# Reshaping a nanobody against a Wolbachia sigma factor

The target was a sigma-70 family RNA polymerase sigma factor from an unclassified Wolbachia, possibly just one domain of it.

Target sequence: MLIPTTSLCINSSTNLTQYIAEVRKFPMLSQEEEVRLAKNWHQYKDISSAHKLITSHLNLVVKIAMKFKNYGLLLMDLVMEGNMGLMHAVKKFNPDLGFRFSTYAVWWIEASIKDFILKSWSFVKIGTTQAQRKLFFSLRKIKKRILQYTNR

Starting nanobody, numbered sequentially like the target: QVQLVESGGGLVQAGDSLTLSCAASGRYFSAYTMGWFRQHPGKEREFVASIRGPDDKTYYADSVKGRFTISRDDVKNMVYLQMNSLKPEDTAVYYCAAGDNPYYVRSASYYEYWGQGTQVTVSS

Folding the sequences together gives this model.
């Protein structure tokens, strides 16, 4: 198990505040540390290196998940899905390909959250047309833009 | 795990158009770079087109630029290759592929998952 799941299982907005406070305690990695840990994990399957890669990017997951908070889902659920994307990135990242782990991780974190949002709509809305599901994402962007314009 | 199934191949005449489809299964479809490759008889697979997730940036081999268009539908987990102005030289088995590397989008070696292929034959 690459993630200490018991310390990350939180189910309310009060628990989310505690979660955010805890993940902010993990230090950010320098580029050199990131490369070293990624190579150590890739080459030797050193679990400690994988855990440091994960924990040092948990705050990034929260930051990314907040971009999607207006889709009507619990922010903690978005964070947990983003954490699964981060774990996928740690598992699949190859440091020998010449790009940063953090860039690769952002890619998977965003995709995991977007996939969760999209499938949550499709799963809940039996009978909803494909056009209505695509409109769901569009309307929230439009509503946000209108509220910003009218709220002076 | 991602499973890929191509369809839409067939026999057409030079100048015709054809659309290939690729149905993908599995989680995180929108994160994968999706690509089309083709294999002429007796040759290695060659790059045709790819579309990067999640920014949908597209890449084409020089031999198909302006004639072929790749697109994706992340709701349906589908990838499409619209092939216009087909030439006999386009005759090949076309493969759908998925990779989790957003930077090396033209190389077959960076695609982890592959379909079975669909035959496209362009007669003169």
């Amino acid at each position: 198990m690459l993630i200490p799941t018991t310390s990350l299982c939180i189910n309310s907005s009060t628990n989310l505040t505690q979660y955010i406070a805890e993940v902010r305690k993990f230090p950010m990695l320098s580029q050199e540390e990131e490369v070293r840990l990624a190579k150590n994990w890739h080459q030797y399957k050193d679990i400690s290196s994988a855990h440091k890669l994960i924990t040092s990017h948990l705050n990034l997951v929260v930051k990314i998940a907040m971009k999607f908070k207006n889709y009507g889902l619990l922010l903690m659920d978005l964070v947990m899905e983003g954490n699964m994307g981060l774990m996928h990135a740690v598992k699949k990242f190859n440091p020998d390909l010449g790009f940063r782990f953090s860039t690769y991780a952002v890619w998977w974190i965003e995709a995991s959250i977007k996939d969760f949002i999209l499938k949550s709509w499709s799963f809940v809305k039996i009978g909803t047309t494909q056009a209505q599901r695509k409109l769901f994402f569009s309307l929230r962007k439009i509503k946000k833009r209108i509220l910003q314009y009218t709220n002076r | 795990q991602v499973q890929l199934v191509e369809s839409g191949g067939g026999l057409v005449q030079a100048g015709d158009s054809l659309t290939l489809s690729c149905a993908a299964s599995g989680r995180y479809f929108s994160a994968y770079t999706m690509g089309w490759f083709r294999q002429h008889p007796g040759k290695e697979r060659e790059f045709v087109a790819s579309i990067r997730g999640p920014d949908d940036k597209t890449y084409y081999a020089d031999s198909v630029k302006g004639r072929f268009t790749i697109s994706r539908d992340d709701v349906k987990n589908m990838v499409y290759l619209q092939m216009n102005s087909l030439k006999p030289e386009d005759t090949a088995v076309y493969y759908c592929a998925a990779g989790d590397n957003p930077y090396y989008v033209r190389s077959a070696s960076y695609y982890e998952y592959w379909g079975q292929g669909t035959q496209v034959t362009v007669s003169s």

Every structure here was modelled, and every verdict on binding is a prediction rather than a measurement.

## Round 1: P to L at position 54, Y to G at position 103

The predicted effect of this pair on binding was favorable, and it became the incumbent. In CDR2, P54 had touched only target W107, whereas leucine also reached A111. In CDR3, glycine gave up most of the tyrosine's packing on target F99. Target K92 traded a salt bridge with binder D100 for a hydrogen bond with binder Y113. Leucine's longer nonpolar reach plausibly helped, though neither replacement was tested alone.

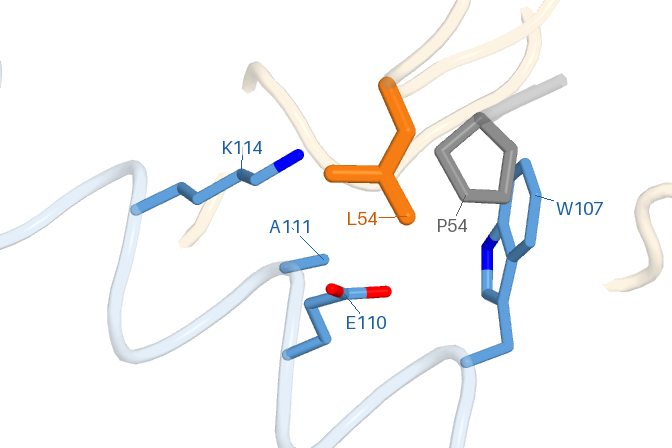
P to L at position 54 beside target W107, E110, A111 and K114, with the old side chain gray, the new one orange and target residues blue. Here and below, any dashes link polar atoms that lie close in one sampled model; the text follows the consensus of the predictions, so the two can differ.

## Round 2: P to I at position 102, G to H at position 103

In this variant, predicted recognition of the target was far poorer, and no reliable complex emerged. Binder P102 had rested against target Y104 and W107, while G103 only grazed F99. Proline both restrains a loop and stacks well on aromatic rings, so losing it may have unsettled CDR3, although the histidine could also have been responsible.

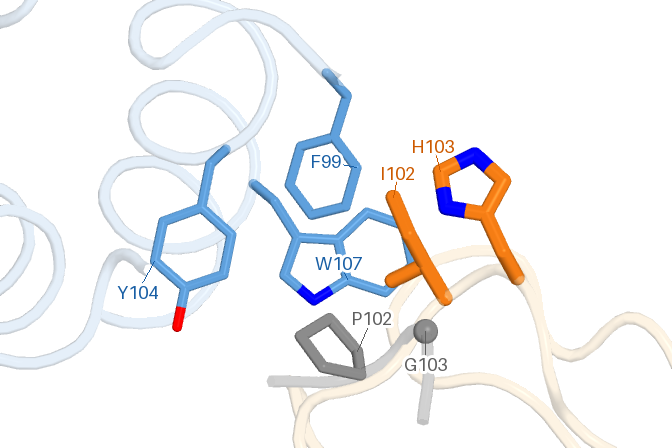
P to I at position 102 and G to H at position 103, with target F99, Y104 and W107.

## Round 3: Y to T at position 28, D to G at position 56, Y to I at position 104

As far as predicted binding went, these replacements were neutral, and the incumbent stayed. In CDR1, Y28 had packed on target S112, and the smaller threonine added W108 and A111. Glycine, however, surrendered D56's salt bridge to target R133 and hydrogen bond to Q130. Binder I104 lost the tyrosine's hold on target L97 and F99. Gains and losses may have cancelled.

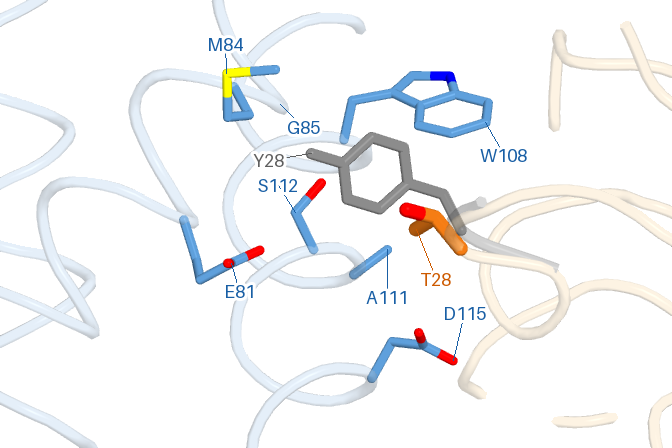
Y to T at position 28, with target W108, A111, S112 and nearby residues.

## Round 4: Y to F at position 28, R to Y at position 52

Against the incumbent, this pair likely lost on binding, and its placement was uncertain. Phenylalanine removed the hydroxyl from the binder ring beside target S112. In CDR2, tyrosine displaced an arginine that had lain against target W107, where a flexible cation suits the indole ring. Either change could have caused the loss.

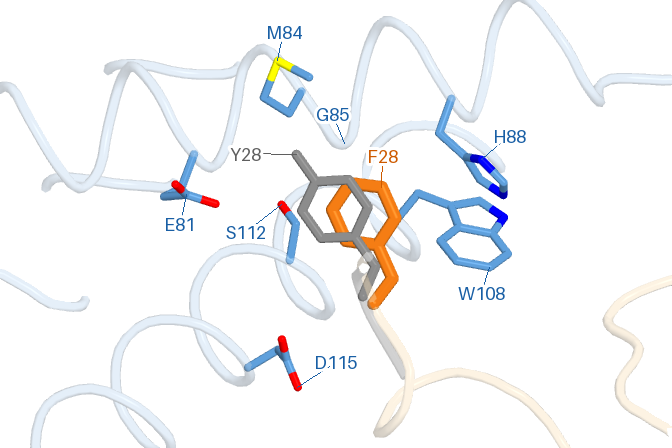
Y to F at position 28, with target M84, H88, W108, S112 and their neighbors.

## Round 5: Y to V at position 32, Y to W at position 104

These replacements were predicted to be highly unfavorable for binding and yielded no dependable pose. Binder Y32, in CDR1, had packed on target W108, which a short valine might not reach. Tryptophan added bulk beside target L97 and F99 and removed the hydroxyl suited to bonding with L97's backbone.

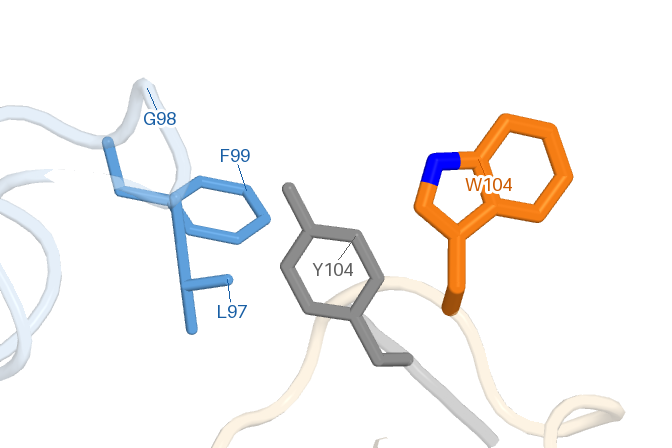
Y to W at position 104, with target L97, G98 and F99.

## Round 6: R to P at position 52, E to L at position 112

The computed effect on binding was severely detrimental, again without a trustworthy complex. Binder R52 had contacted target W107, and proline there may have distorted the strand entering CDR2. In CDR3, leucine removed the negative charge with which E112 had paired with target K92.

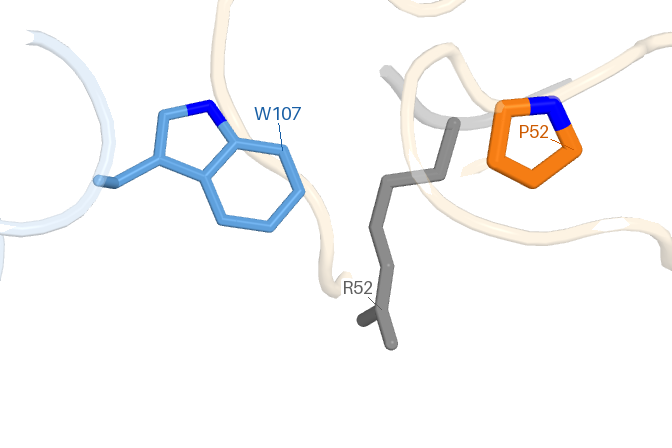
R to P at position 52, with target W107.

## Round 7: Y to T at position 28, S to L at position 30

In the T28/L30 variant, predicted recognition was far better, making it the new incumbent. Threonine again contacted target W108, A111 and S112. Binder S30 had hydrogen-bonded to target D115, whereas leucine packed against K114, D115 and R133. Lysine and arginine have long nonpolar stems, which probably offered leucine a useful surface despite their charged tips. Binder R27 also gained packing on target M84, while binder Y113 lost its bond to K92.

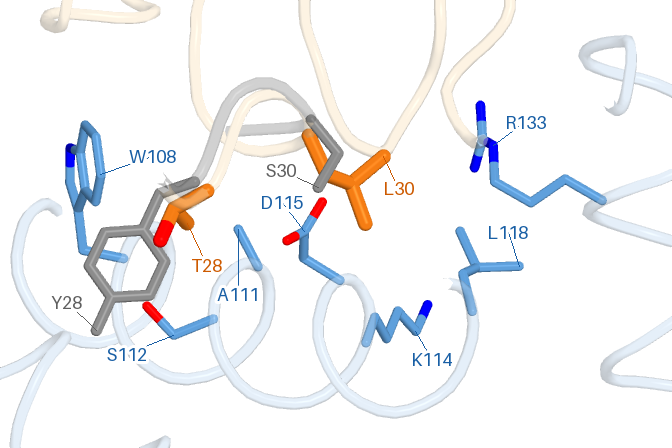
Y to T at position 28 and S to L at position 30, with target W108, A111, S112, K114, D115 and R133.

## Round 8: Y to A at position 32, R to D at position 52, D to F at position 56

For modelled binding, this trio was strongly detrimental, and the complex could not be placed reliably. Alanine removed the ring that had met target W108. Aspartate reversed the charge of binder R52, by then only brushing target W107. Phenylalanine could not reproduce D56's polar links to target Q130 and R133.

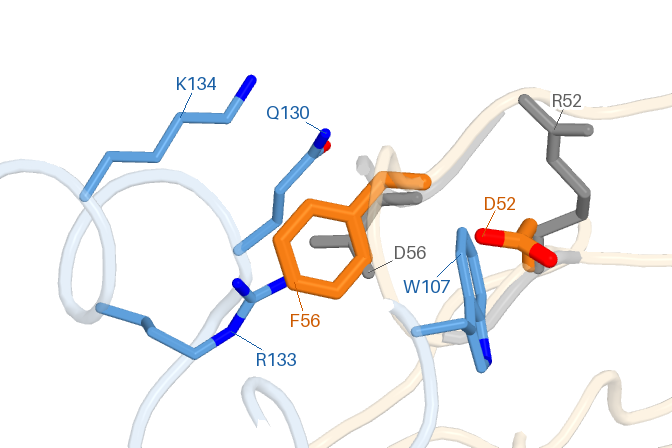
D to F at position 56 and R to D at position 52, laid onto the earlier pose, with target W107, Q130, R133 and K134.

## Round 9: D to G at position 56, Y to I at position 104, S to K at position 109

Against the incumbent, this variant likely won on binding, and it took over. Glycine again abandoned the polar links to target Q130 and R133, but binder L54 now extended onto E110 and K114. Perhaps a more flexible CDR2 let it settle closer.

Unlike in round 3, binder I104 packed on target L97 and F99, a good nonpolar match, though it lacked the tyrosine's hydrogen bond to L97. Binder D100 gained a hydrogen bond to target Y104. Neither serine nor lysine at CDR3 position 109 made steady contact, leaving that replacement's role unexplained.

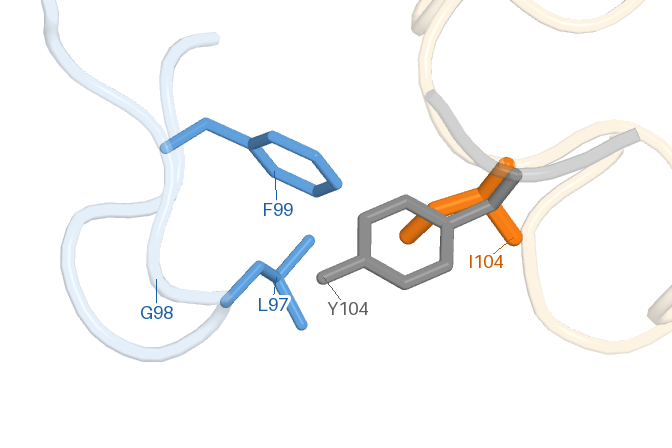
Y to I at position 104, with target L97, G98 and F99.

## Round 10: R to E at position 27, L to I at position 30

This CDR1 pair was unfavorable for predicted binding. Binder R27 had formed a salt bridge with target E81, whereas glutamate, sharing that residue's charge, found no stable partner. Isoleucine kept packing on target D115 and reached A111, but lost leucine's K114 contact and backbone hydrogen bond to D115. Binder T28 regained contact with A111, apparently too little to compensate.

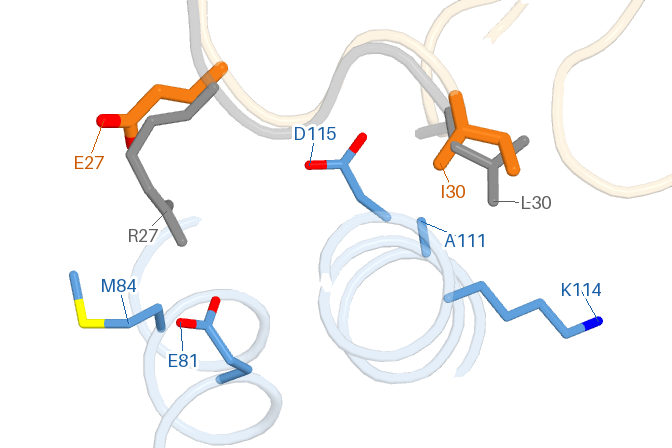
L to I at position 30 and R to E at position 27, with target E81, M84, A111, K114 and D115.

## Round 11: F to N at position 29, Y to M at position 32, P to F at position 102

The predicted effect on binding was sharply detrimental, with no credible pose. Binder F29 had only skimmed target D115 and K119, so it may have mattered more for supporting CDR1. The other replacements altered binder Y32, against target W108, and binder P102, against target Y104 and W107. Keeping both side chains hydrophobic did not preserve the fit.

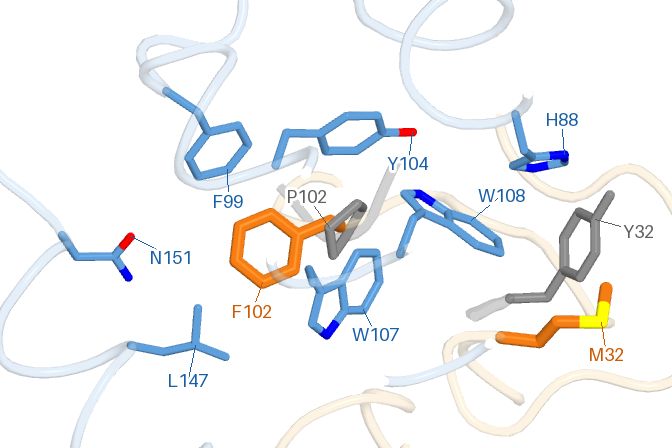
P to F at position 102 and Y to M at position 32, with target H88, F99, Y104, W107 and W108.

## Round 12: T to I at position 28, P to Y at position 102, E to D at position 112

In this variant, modelled recognition was much poorer, and the nanobody shifted. Isoleucine added target H88 and A111 to threonine's contacts, and aspartate kept the K92 salt bridge. Binder Y102, however, lay on target F99 instead of Y104 and W107. Binder N101 picked up W107, but R52 lost it, and L54 left target E110 and K114. The bulky ring may have pushed the loops out of register.

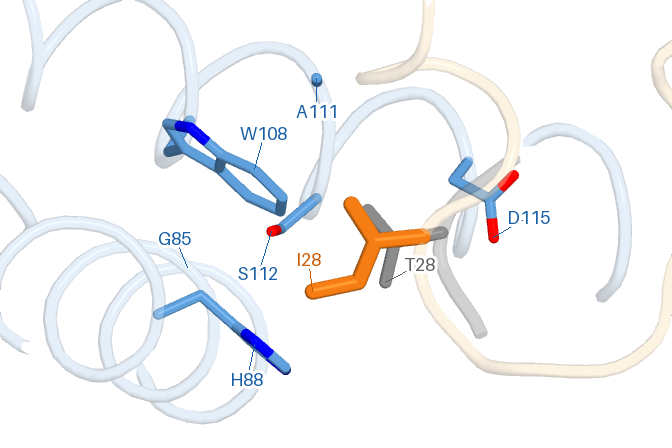
T to I at position 28, with target H88, W108, A111, S112 and nearby residues.

## Round 13: T to Y at position 28, L to P at position 54

As far as expected binding went, restoring these starting residues was detrimental. Tyrosine touched target W108 and S112, as threonine had, but proline kept only W107, losing E110, A111 and K114. Binder D100 gained packing on target K92 while losing hydrogen bonds to target H88 and Y104. The shrunken CDR2 footprint supported, without proving, the value of L54.

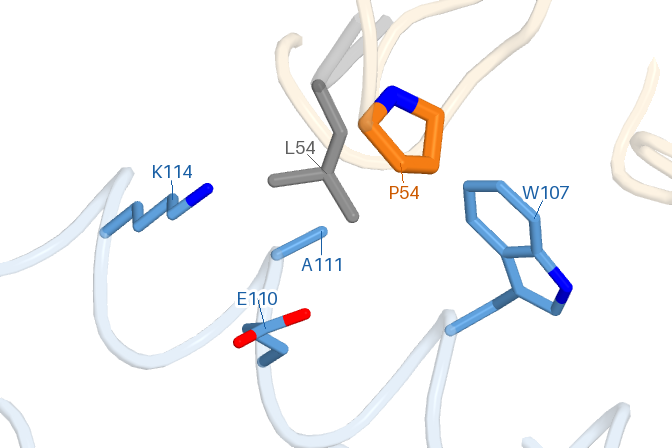
L to P at position 54, with target W107, E110, A111 and K114.

## Round 14: L to F at position 54, I to L at position 104

Against the incumbent, this pair likely lost heavily on binding, leaving no convincing complex. Binder L54 had nestled among target W107, E110, A111 and K114, where a rigid ring might not fit. Leucine at 104 changed only the branching against target L97 and F99, making it the less obvious suspect, though it could not be excluded.

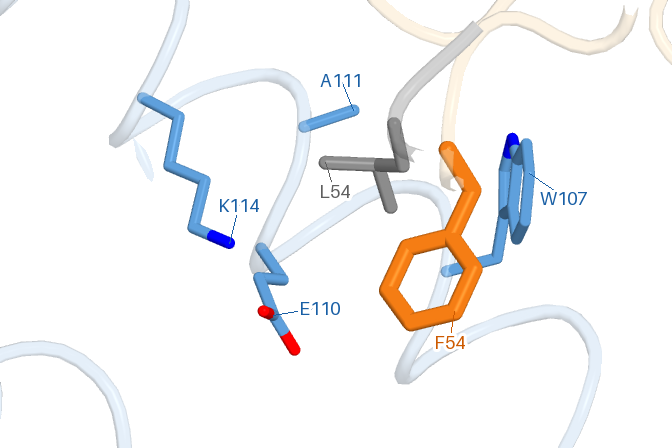
L to F at position 54, laid onto the earlier pose, with target W107, E110, A111 and K114.

## Round 15: L to F at position 30, Y to I at position 32, G to F at position 103

This trio was predicted to be very unfavorable for binding, and it moved the nanobody. Binder F30 packed on target A111, D115 and R133 but lost leucine's K114 contact and backbone bond to D115. Binder I32 scarcely reached target W108, while F103 pressed on target F99, T103 and Y104, well beyond glycine's reach.

Binder R72 gained target Q130 and D100 paired with K92, but the R27 salt bridge and parts of the T28 and L54 packing vanished. The new contacts seemingly came at the expense of the overall fit.

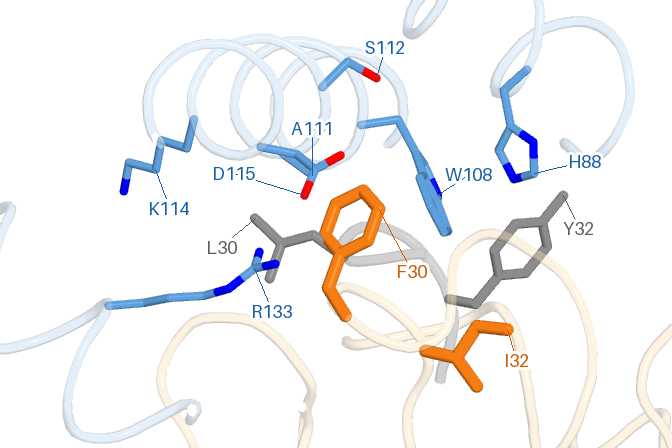
L to F at position 30 and Y to I at position 32, with target H88, W108, A111, K114, D115 and R133.

## What the predictions favored

The best design came from round 9 and carried T28, L30, L54, G56, G103, I104 and K109. It had a confidently modelled interface and was predicted to bind far better than the starting nanobody.

Final sequence: QVQLVESGGGLVQAGDSLTLSCAASGRTFLAYTMGWFRQHPGKEREFVASIRGLDGKTYYADSVKGRFTISRDDVKNMVYLQMNSLKPEDTAVYYCAAGDNPGIVRSAKYYEYWGQGTQVTVSS

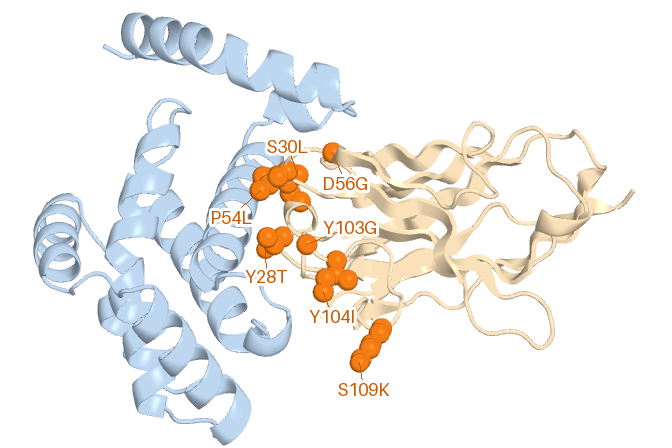
The final complex, with the target pale blue, the binder pale orange and side chains that differ from the start as orange spheres.

The predictions favored close packing around the target's aromatic Y104, W107 and W108, supplied by binder Y32, R52 and P102 and a compact T28. They favored leucines at 30 and 54 along the target helix from W107 to D115, and an aliphatic I104 against target L97 and F99. Polar anchors completed the interface: binder R27 paired with target E81, E112 with K92 and framework D74 with R133, while binder D100 hydrogen-bonded to target H88, Y104 and W108.

Every variant that replaced binder Y32, R52 or P102 fared worse, as did those reversing the charge at 27 or putting phenylalanine at 30 or 54. Because replacements always came in groups, these warnings applied to combinations rather than proven culprits. Overall, the models favored moderate-sized nonpolar side chains that extended the existing fit over bulky rings that risked displacing it.